Q: What is the target?

A: It is a carrier domain-containing protein from Streptomyces, possibly just one domain of it. The binder is a nanobody.

Q: The sequences, numbered sequentially along each chain rather than by an antibody scheme, are these.

Target: MIDADRVLFDGVTGAIRKAKQMNGDPGDYEITPASRLDADLAMDSLDHVAMLVAIEEEFGVIASDEDFALGSVTTVADVMDVVRRLTDVPRH

Starting nanobody: QVQLQESGGGLVQAGGSLRLSCAASGRTFSIIAMGWFRQAPGKEREFVATINWASGATYYTDSVKGRFTISRDNAKNTVYLQMNSLKPDDTAVYYCAAAERYLYEVENPEGWDYWGQGTQVTVSS

The two are predicted to dock like this:
């Protein structure tokens, strides 16, 4: 049985790793849903932009600065919640 | 919109190998995942494997892990299913599927937007 939360987590963490690799940080950080983007993963403003682009590419969504508003998105779990909302688009 | 064409099916002895191909055509720029399902006579269509288009992340049903490998060629809009160590229980019509939106419940056929016509795989004992 393939867990939907695991699929979401894999996609988000993959986007974060891609963003950090694009900015020259190939780190093998352990990432959990509780990981804080700035404090634990050392993400700067360039990393955040690259993550947004990677999320749009992986999940097939259009994301805006408002979706990731500062102060409301601080952990990986917060990113997962935003992504889940963005991918909840009516079919047909 | 999107058309899927499977190839590579056939008759093979147990323990043998086959490689399935699925080429996508049409408005393929919107595809974000492709995968394989199979349906044996009298049974429901069941998930086999999927690959996410951008990341290349893969997921497999438990019964094929270690034996089947899904891969992609983005330039050709084609996915492959390498099937090794085939068993009679693998006998089924194999269907290629594609999705235009990200799927969290990858095993659910209803989430997949496009389907091929199917290719028969028969594994004799």
């Amino acid at each position: 049985m393939i867990d939907a939360d695991r699929v979401l987590f894999d996609g988000v963490t993959g986007a974060i790793r891609k963003a950090k690799q694009m900015n020259g940080d190939p780190g093998d950080y352990e990432i959990t849903p509780a990981s804080r983007l700035d404090a634990d993963l050392a993400m700067d403003s360039l990393d955040h932009v690259a993550m947004l682009v990677a999320i749009e590419e992986e999940f097939g969504v259009i994301a805006s600065d408002e979706d990731f508003a500062l102060g409301s998105v601080t952990t990986v779990a917060d990113v997962m919640d935003v992504v889940r909302r963005l991918t909840d688009v009516p079919r047909h | 919109q999107v058309q899927l064409q499977e190839s590579g099916g056939g008759l093979v002895q147990a323990g043998g190998s086959l490689r399935l191909s699925c080429a996508a055509s049409g408005r393929t720029f919107s595809i974000i995942a492709m995968g394989w399902f199979r349906q044996a006579p009298g049974k429901e269509r069941e998930f086999v494997a999927t690959i996410n288009w951008a990341s290349g992340a893969t997921y497999y049903t438990d019964s094929v892990k270690g034996r089947f490998t899904i891969s992609r060629d983005n330039a050709k809009n084609t996915v492959y299913l390498q099937m090794n160590s085939l068993k009679p229980d693998d006998t089924a019509v194999y269907y290629c599927a594609a999705a235009e939106r990200y799927l969290y419940e990858v095993e659910n056929p209803e989430g997949w937007d496009y389907w091929g016509q199917g290719t028969q795989v028969t594994v004799s004992s």

Where is the site?

A: It spans the target's N-terminal M1 and I2, the helix from A4 to D10, a helix end and loop at E57 to G60, and T87 to R91 near the C-terminus. All structures and outcomes here are computed, not measured, with each design judged at its predicted interface.

Q: With the starting nanobody as the reference, what do I32Y, Y59R, Y104I and E107L do?

A: The design comes out far behind in the prediction, with no reliable placement on the target. In the reference, CDR1's I32 rests on target G60, and CDR2's Y59 covers I2 and V7 while hydrogen-bonding to D10. In CDR3, Y104 lies against A4, V7, L8 and T87, and E107 bonds to the backbone of I2. Several contacts are disturbed at once, so no single mutation can be blamed.

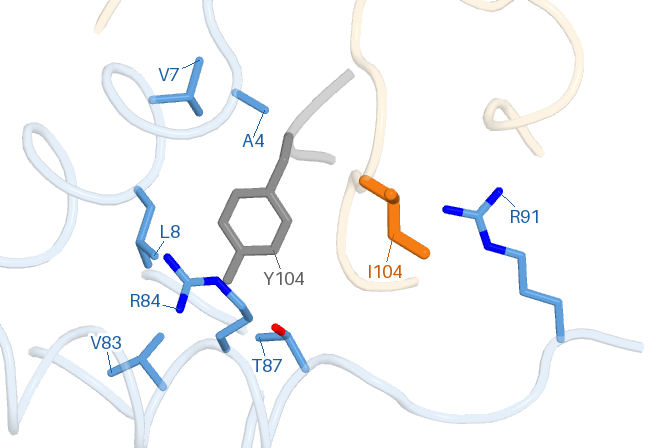
Y104I is shown near target A4, V7, L8 and T87, with the old side chain gray, the new one orange and target residues blue. Only one of the repeated predictions is pictured each time, with dashes for its possible hydrogen bonds; the discussion ignores those that don't recur across predictions.

Q: What about I32F with Y102L?

A: The pair is predicted to be very damaging. The reference's Y102, in CDR3, contacts target V7, E58 and F59 and hydrogen-bonds to E58. Leucine has neither ring nor hydroxyl, while phenylalanine adds bulk beside target G60. Either could matter, but the modelled complex is too uncertain to tell.

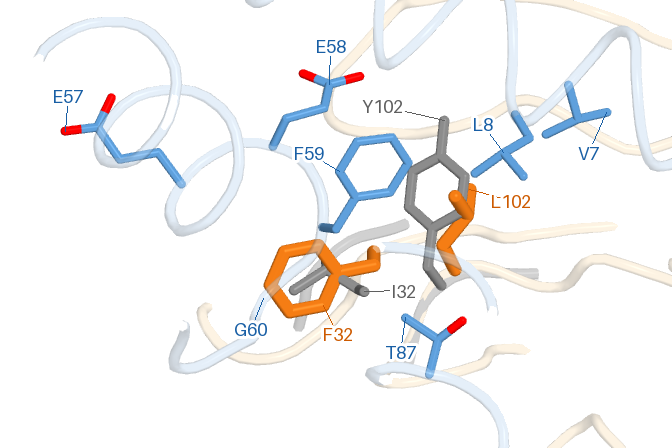
Y102L and I32F are shown with target V7, E58, F59 and G60.

Q: How do Y59N, Y102W, L103F and Y104I fare?

A: They fall far behind in the prediction, without a dependable binding arrangement. The binder's L103 only grazes target V7, but the replaced tyrosines all combine nonpolar contact with hydrogen bonding. Changing them together plausibly removes much of the interface's support.

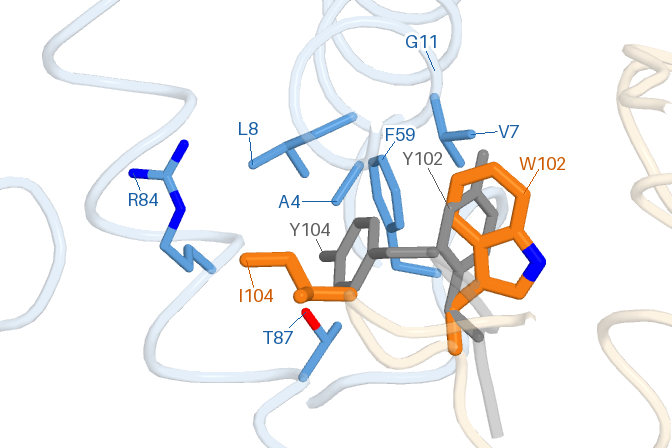
Y102W and Y104I appear among target A4, V7, L8, F59 and T87.

Q: And A54F, Y102W, E105F and E107I?

A: This design comes out behind in the prediction. The nanobody shifts, and its residue 54 in CDR2 leaves target E57 for G14 and K18. W102 contacts V7, G11, E58 and F59, with hydrogen bonds to the V7 and E58 backbones. However, binder N52 and S55 lose their bonds to E58, I107 merely brushes I2, and residue 105 still has no steady partner. The new contacts apparently do not repay the losses.

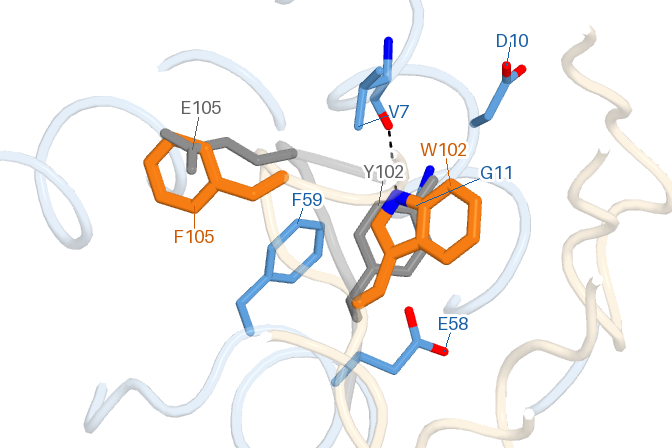
Y102W and E105F are shown with target V7, D10, G11, E58 and F59, the old binder overlaid on the new pose.

Q: What happens with S55N and Y102M?

A: The predicted damage is large, and no trustworthy complex emerges. The reference's S55, in CDR2, hydrogen-bonds to target E58 through both backbone and side chain. Asparagine may fit that geometry poorly, and methionine cannot reproduce Y102's hydroxyl bond to the same glutamate.

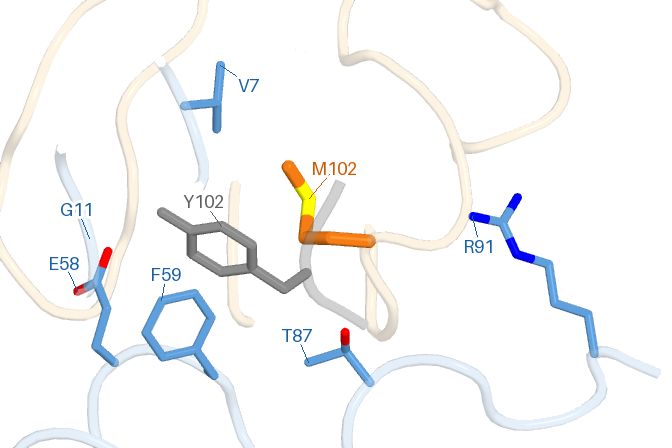
Y102M is shown beside target V7, E58, F59 and T87.

Q: What do I32K, N52F, R101Q and Y104F give?

A: A design that lands far behind in the prediction. In the reference, N52 hydrogen-bonds to target E58, Y104 to T87, and CDR3's R101 to the backbone of V89 and P90, despite lying near the like-charged R91. The mutations alter all these side chains and put a charge near target G60. With no reliable pose, their effects cannot be separated.

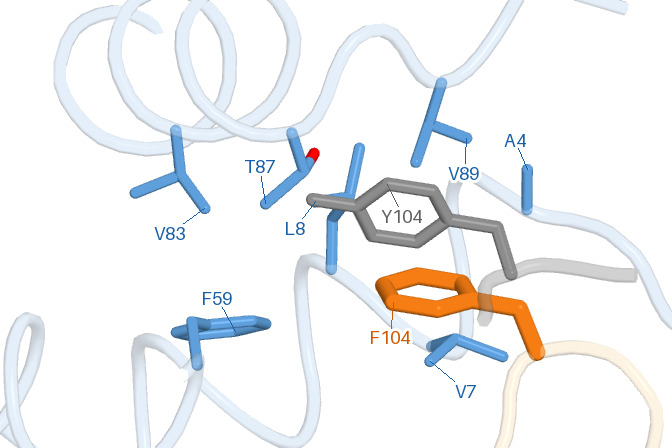
Y104F is drawn with target A4, V7, L8, F59, V83 and T87.

Q: What about just N52F and Y104F?

A: This pair comes out ahead in the prediction and becomes the reference. F52 trades a hydrogen bond to target E58 for contact with V7 and E58. F104 gives up the bond to T87 and the contact with V7, but reaches F59 and V83 alongside A4, L8 and T87. That largely nonpolar pocket plausibly suits a ring without a hydroxyl.

Nearby, binder Y102 leaves V7 and its E58 bond for V61 and T87, I32 meets F59, and R101 no longer sits close to R91's charge. The two mutations share the credit. The previous design also had both, so its setback points to I32K, R101Q or their combination.

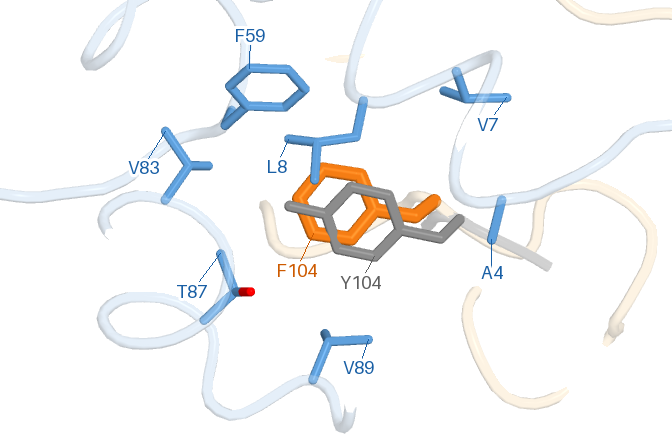
Y104F is shown among target A4, L8, F59, V83 and T87.

Q: How do F52Y, A54D, Y59V and Y102N compare with that reference?

A: They are predicted to be severely damaging, and the nanobody finds no convincing position. A54D puts a negative charge beside target E57, where repulsion is likely. Valine at 59 cannot hydrogen-bond to D10, asparagine at 102 offers less surface to V61 and T87, and Y52 brings a hydroxyl near V7 and E58. Any of these may contribute.

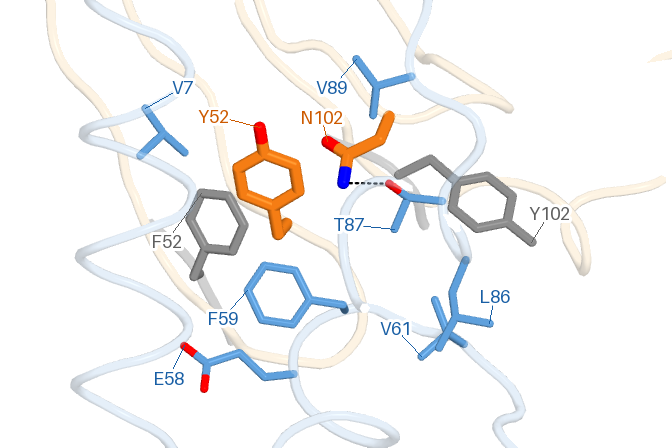
Y102N and F52Y are shown with target V7, E58, F59, V61 and T87.

Q: What is the effect of A54G with R101Q?

A: The design comes out behind in the prediction. The binder's A54 rested on target E57, whereas glycine only skims E58. R101 lay against G60, whereas glutamine hardly reaches F59. Binder Y102 regains V7 but loses V61, and F104 loses F59 and V83, suggesting that changes at the rim can loosen the center.

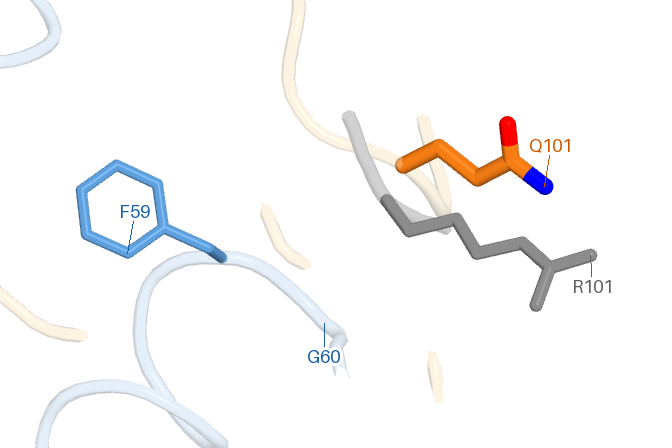
R101Q is shown next to target F59 and G60.

Q: And F29S, W53L, A57N and W112Y?

A: The set is predicted to be advantageous and becomes the reference, retaining N52F and Y104F. Binder positions 29 in CDR1, 53 in CDR2 and 112 in CDR3 have no steady target contact before or after. CDR2's N57 makes light contact with target D10, G11 and E58, which alanine did not. Contacts this faint do not explain the gain, and no mutation can be singled out.

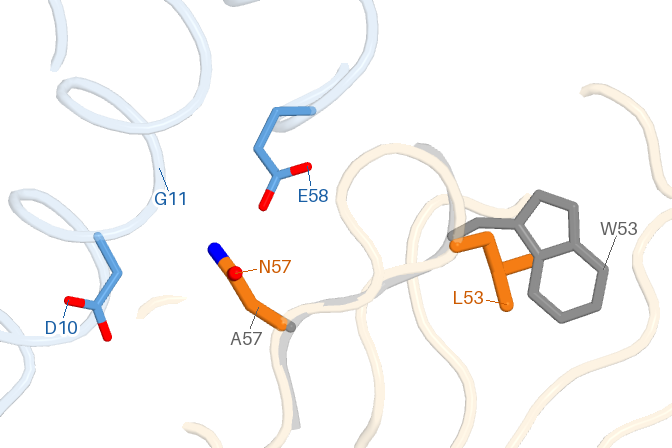
A57N and W53L are shown with target D10, G11 and E58.

Q: What do Y59L and V106Y do?

A: They put the design far behind in the prediction, with its placement unresolved. Binder Y59 and CDR3's V106 both lie against target I2 and V7. Leucine keeps nonpolar character but forfeits the hydrogen bond to D10, while tyrosine may crowd the space that valine occupies.

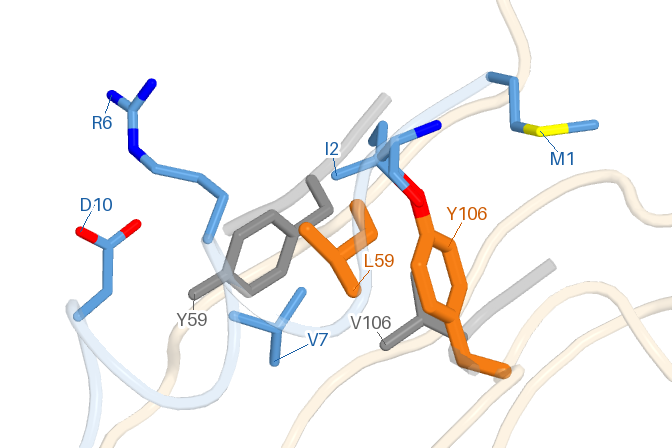
Y59L and V106Y appear beside target I2, V7 and D10.

Q: How about I32N, F52Y, R101E and V106I?

A: The combination is predicted to be damaging. N32 only brushes target F59, where isoleucine sat firmly. Y52 keeps V7 but loses E58, I106 keeps I2 but loses V7, and E101 lacks even arginine's faint contacts. Binder Y102 regains its bond to E58 but loses T87 and its backbone bond with F59. Thinner nonpolar contact is a plausible cause.

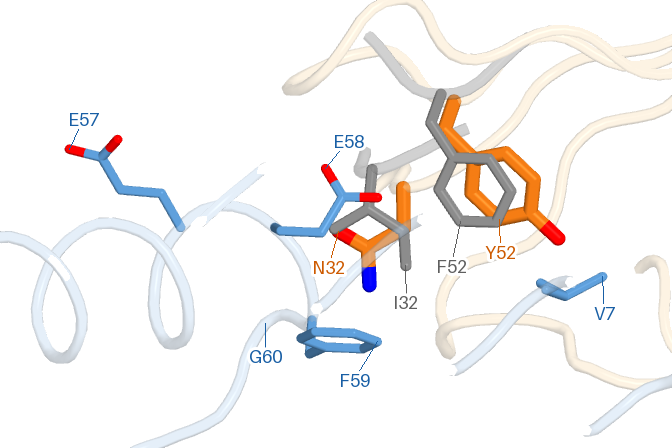
I32N and F52Y are shown with target V7, E58, F59 and G60.

Q: What comes of N57A with E105D?

A: The pair comes out behind in the prediction. Returning binder position 57 to alanine removes its light contact with target D10, G11 and E58. In CDR3, residue 105 now grazes I2 instead of A4, and E107 loses M1. This fits a useful role for N57, although E105D could equally be responsible.

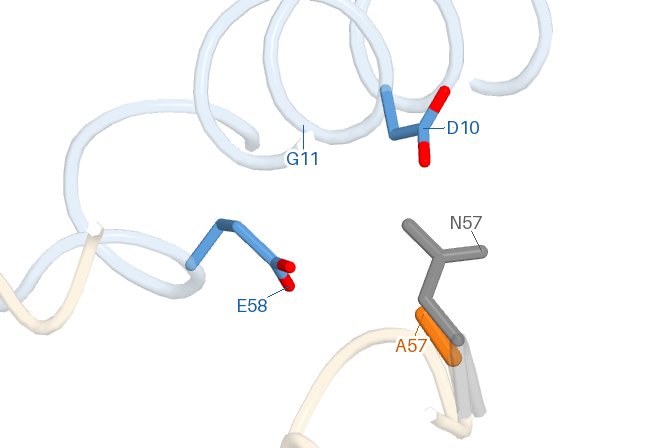
N57A is drawn near target D10, G11 and E58.

Q: What about Y59G and R101T?

A: Heavy damage is predicted, with no credible docked arrangement. The reference's R101 only skims target F59, G60 and R91, while glycine at 59 removes the whole side chain serving I2, V7 and D10. Y59G is the likelier cause, though it is not isolated.

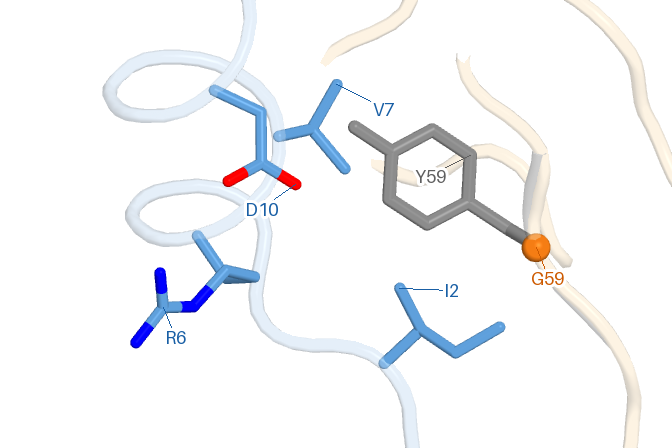
Y59G is shown with target I2, R6, V7 and D10.

Q: How do A54K, Y59H, R101G and E105M do?

A: They trail far behind in the prediction, and the complex is again uncertain. Lysine at 54 might complement target E57, but no net benefit appears. Histidine at 59 is aromatic yet shorter than tyrosine, so it may not span I2, V7 and D10. Binder R101 and E105 have only marginal contacts to lose.

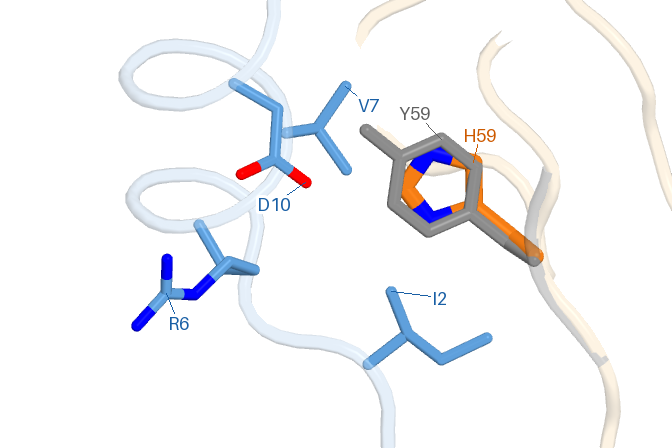
Y59H appears alongside target I2, R6, V7 and D10.

Q: And I32M, R101G, Y102H and E107T?

A: This design comes out behind in the prediction. H102 keeps target T87 but loses V61, R91 and the backbone bond with F59. T107 keeps contact with I2 but loses M1 and the bond to I2's backbone. M32 touches F59 less than isoleucine did, and G101 remains marginal. The shorter side chains at 102 and 107 seem to cover too little.

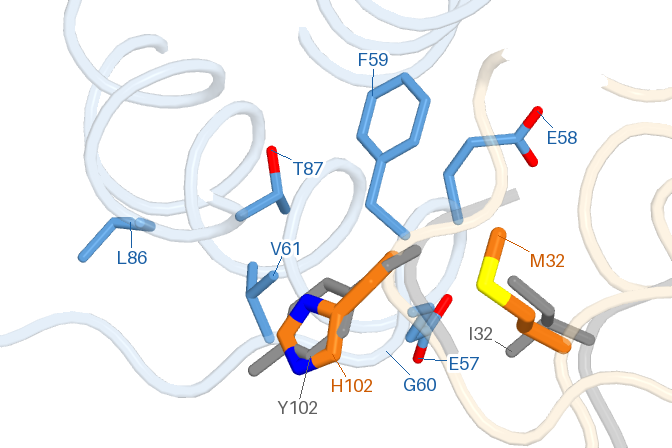
Y102H and I32M are shown with target E58, F59, G60, V61 and T87.

Q: What do S55N and Y59R do together?

A: They are predicted to be highly damaging, leaving no reliable pose. Binder S55 bonds to target E58, and Y59 to D10. Arginine could in principle pair with D10, but it lacks tyrosine's ring for I2 and V7 and may be repelled by target R6. Asparagine at 55 may also contribute.

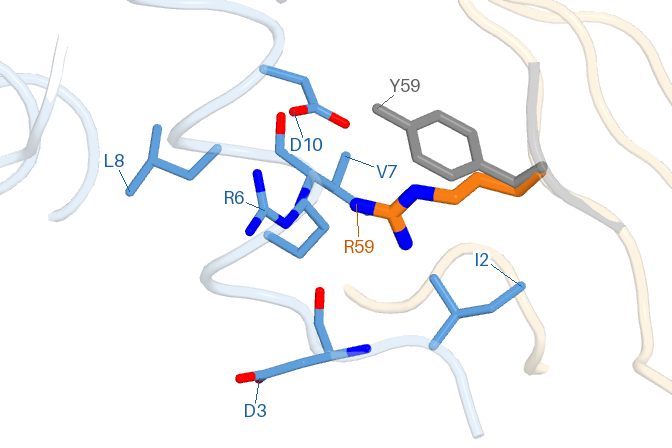
Y59R is shown among target I2, R6, V7 and D10.

Q: Which design is best overall?

A: The one carrying F29S, N52F, W53L, A57N, Y104F and W112Y. It comes out far ahead of the start in the prediction, with moderate confidence in its interface.

Its sequence is: QVQLQESGGGLVQAGGSLRLSCAASGRTSSIIAMGWFRQAPGKEREFVATIFLASGNTYYTDSVKGRFTISRDNAKNTVYLQMNSLKPDDTAVYYCAAAERYLFEVENPEGYDYWGQGTQVTVSS

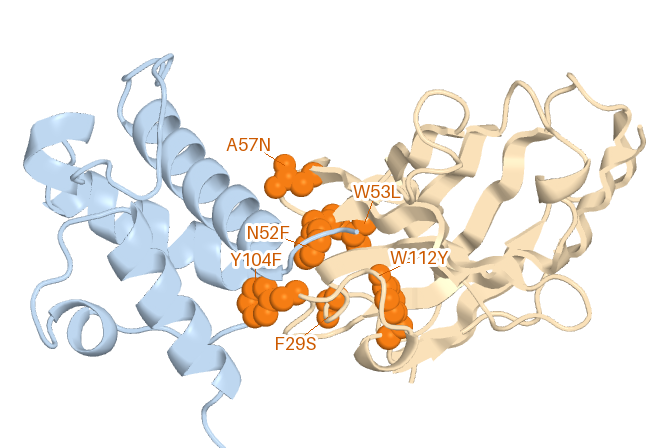
The whole final complex shows the target in pale blue, the binder in pale orange and the changed side chains as orange spheres.

Q: What does this target want from a binder?

A: The predictions favor a nonpolar, aromatic center: binder F52 against target V7 and E58, F104 among A4, L8, F59 and T87, and Y102 against V61, T87 and R91. Around it, they favor I32 on target F59, a small A54 beside E57, and F47 and V106 covering I2. Hydrogen bonds come from S55 to target E58, Y59 to D10, E107 to the I2 backbone, and Y102's backbone to that of F59.

They disfavor replacing binder Y59 or Y102, since every design doing so falls behind, and changes at 32, 54, 55, 101, 106 and 107 also appear only in designs that lose ground. Because mutations always come in groups, these are patterns rather than proven effects of single residues.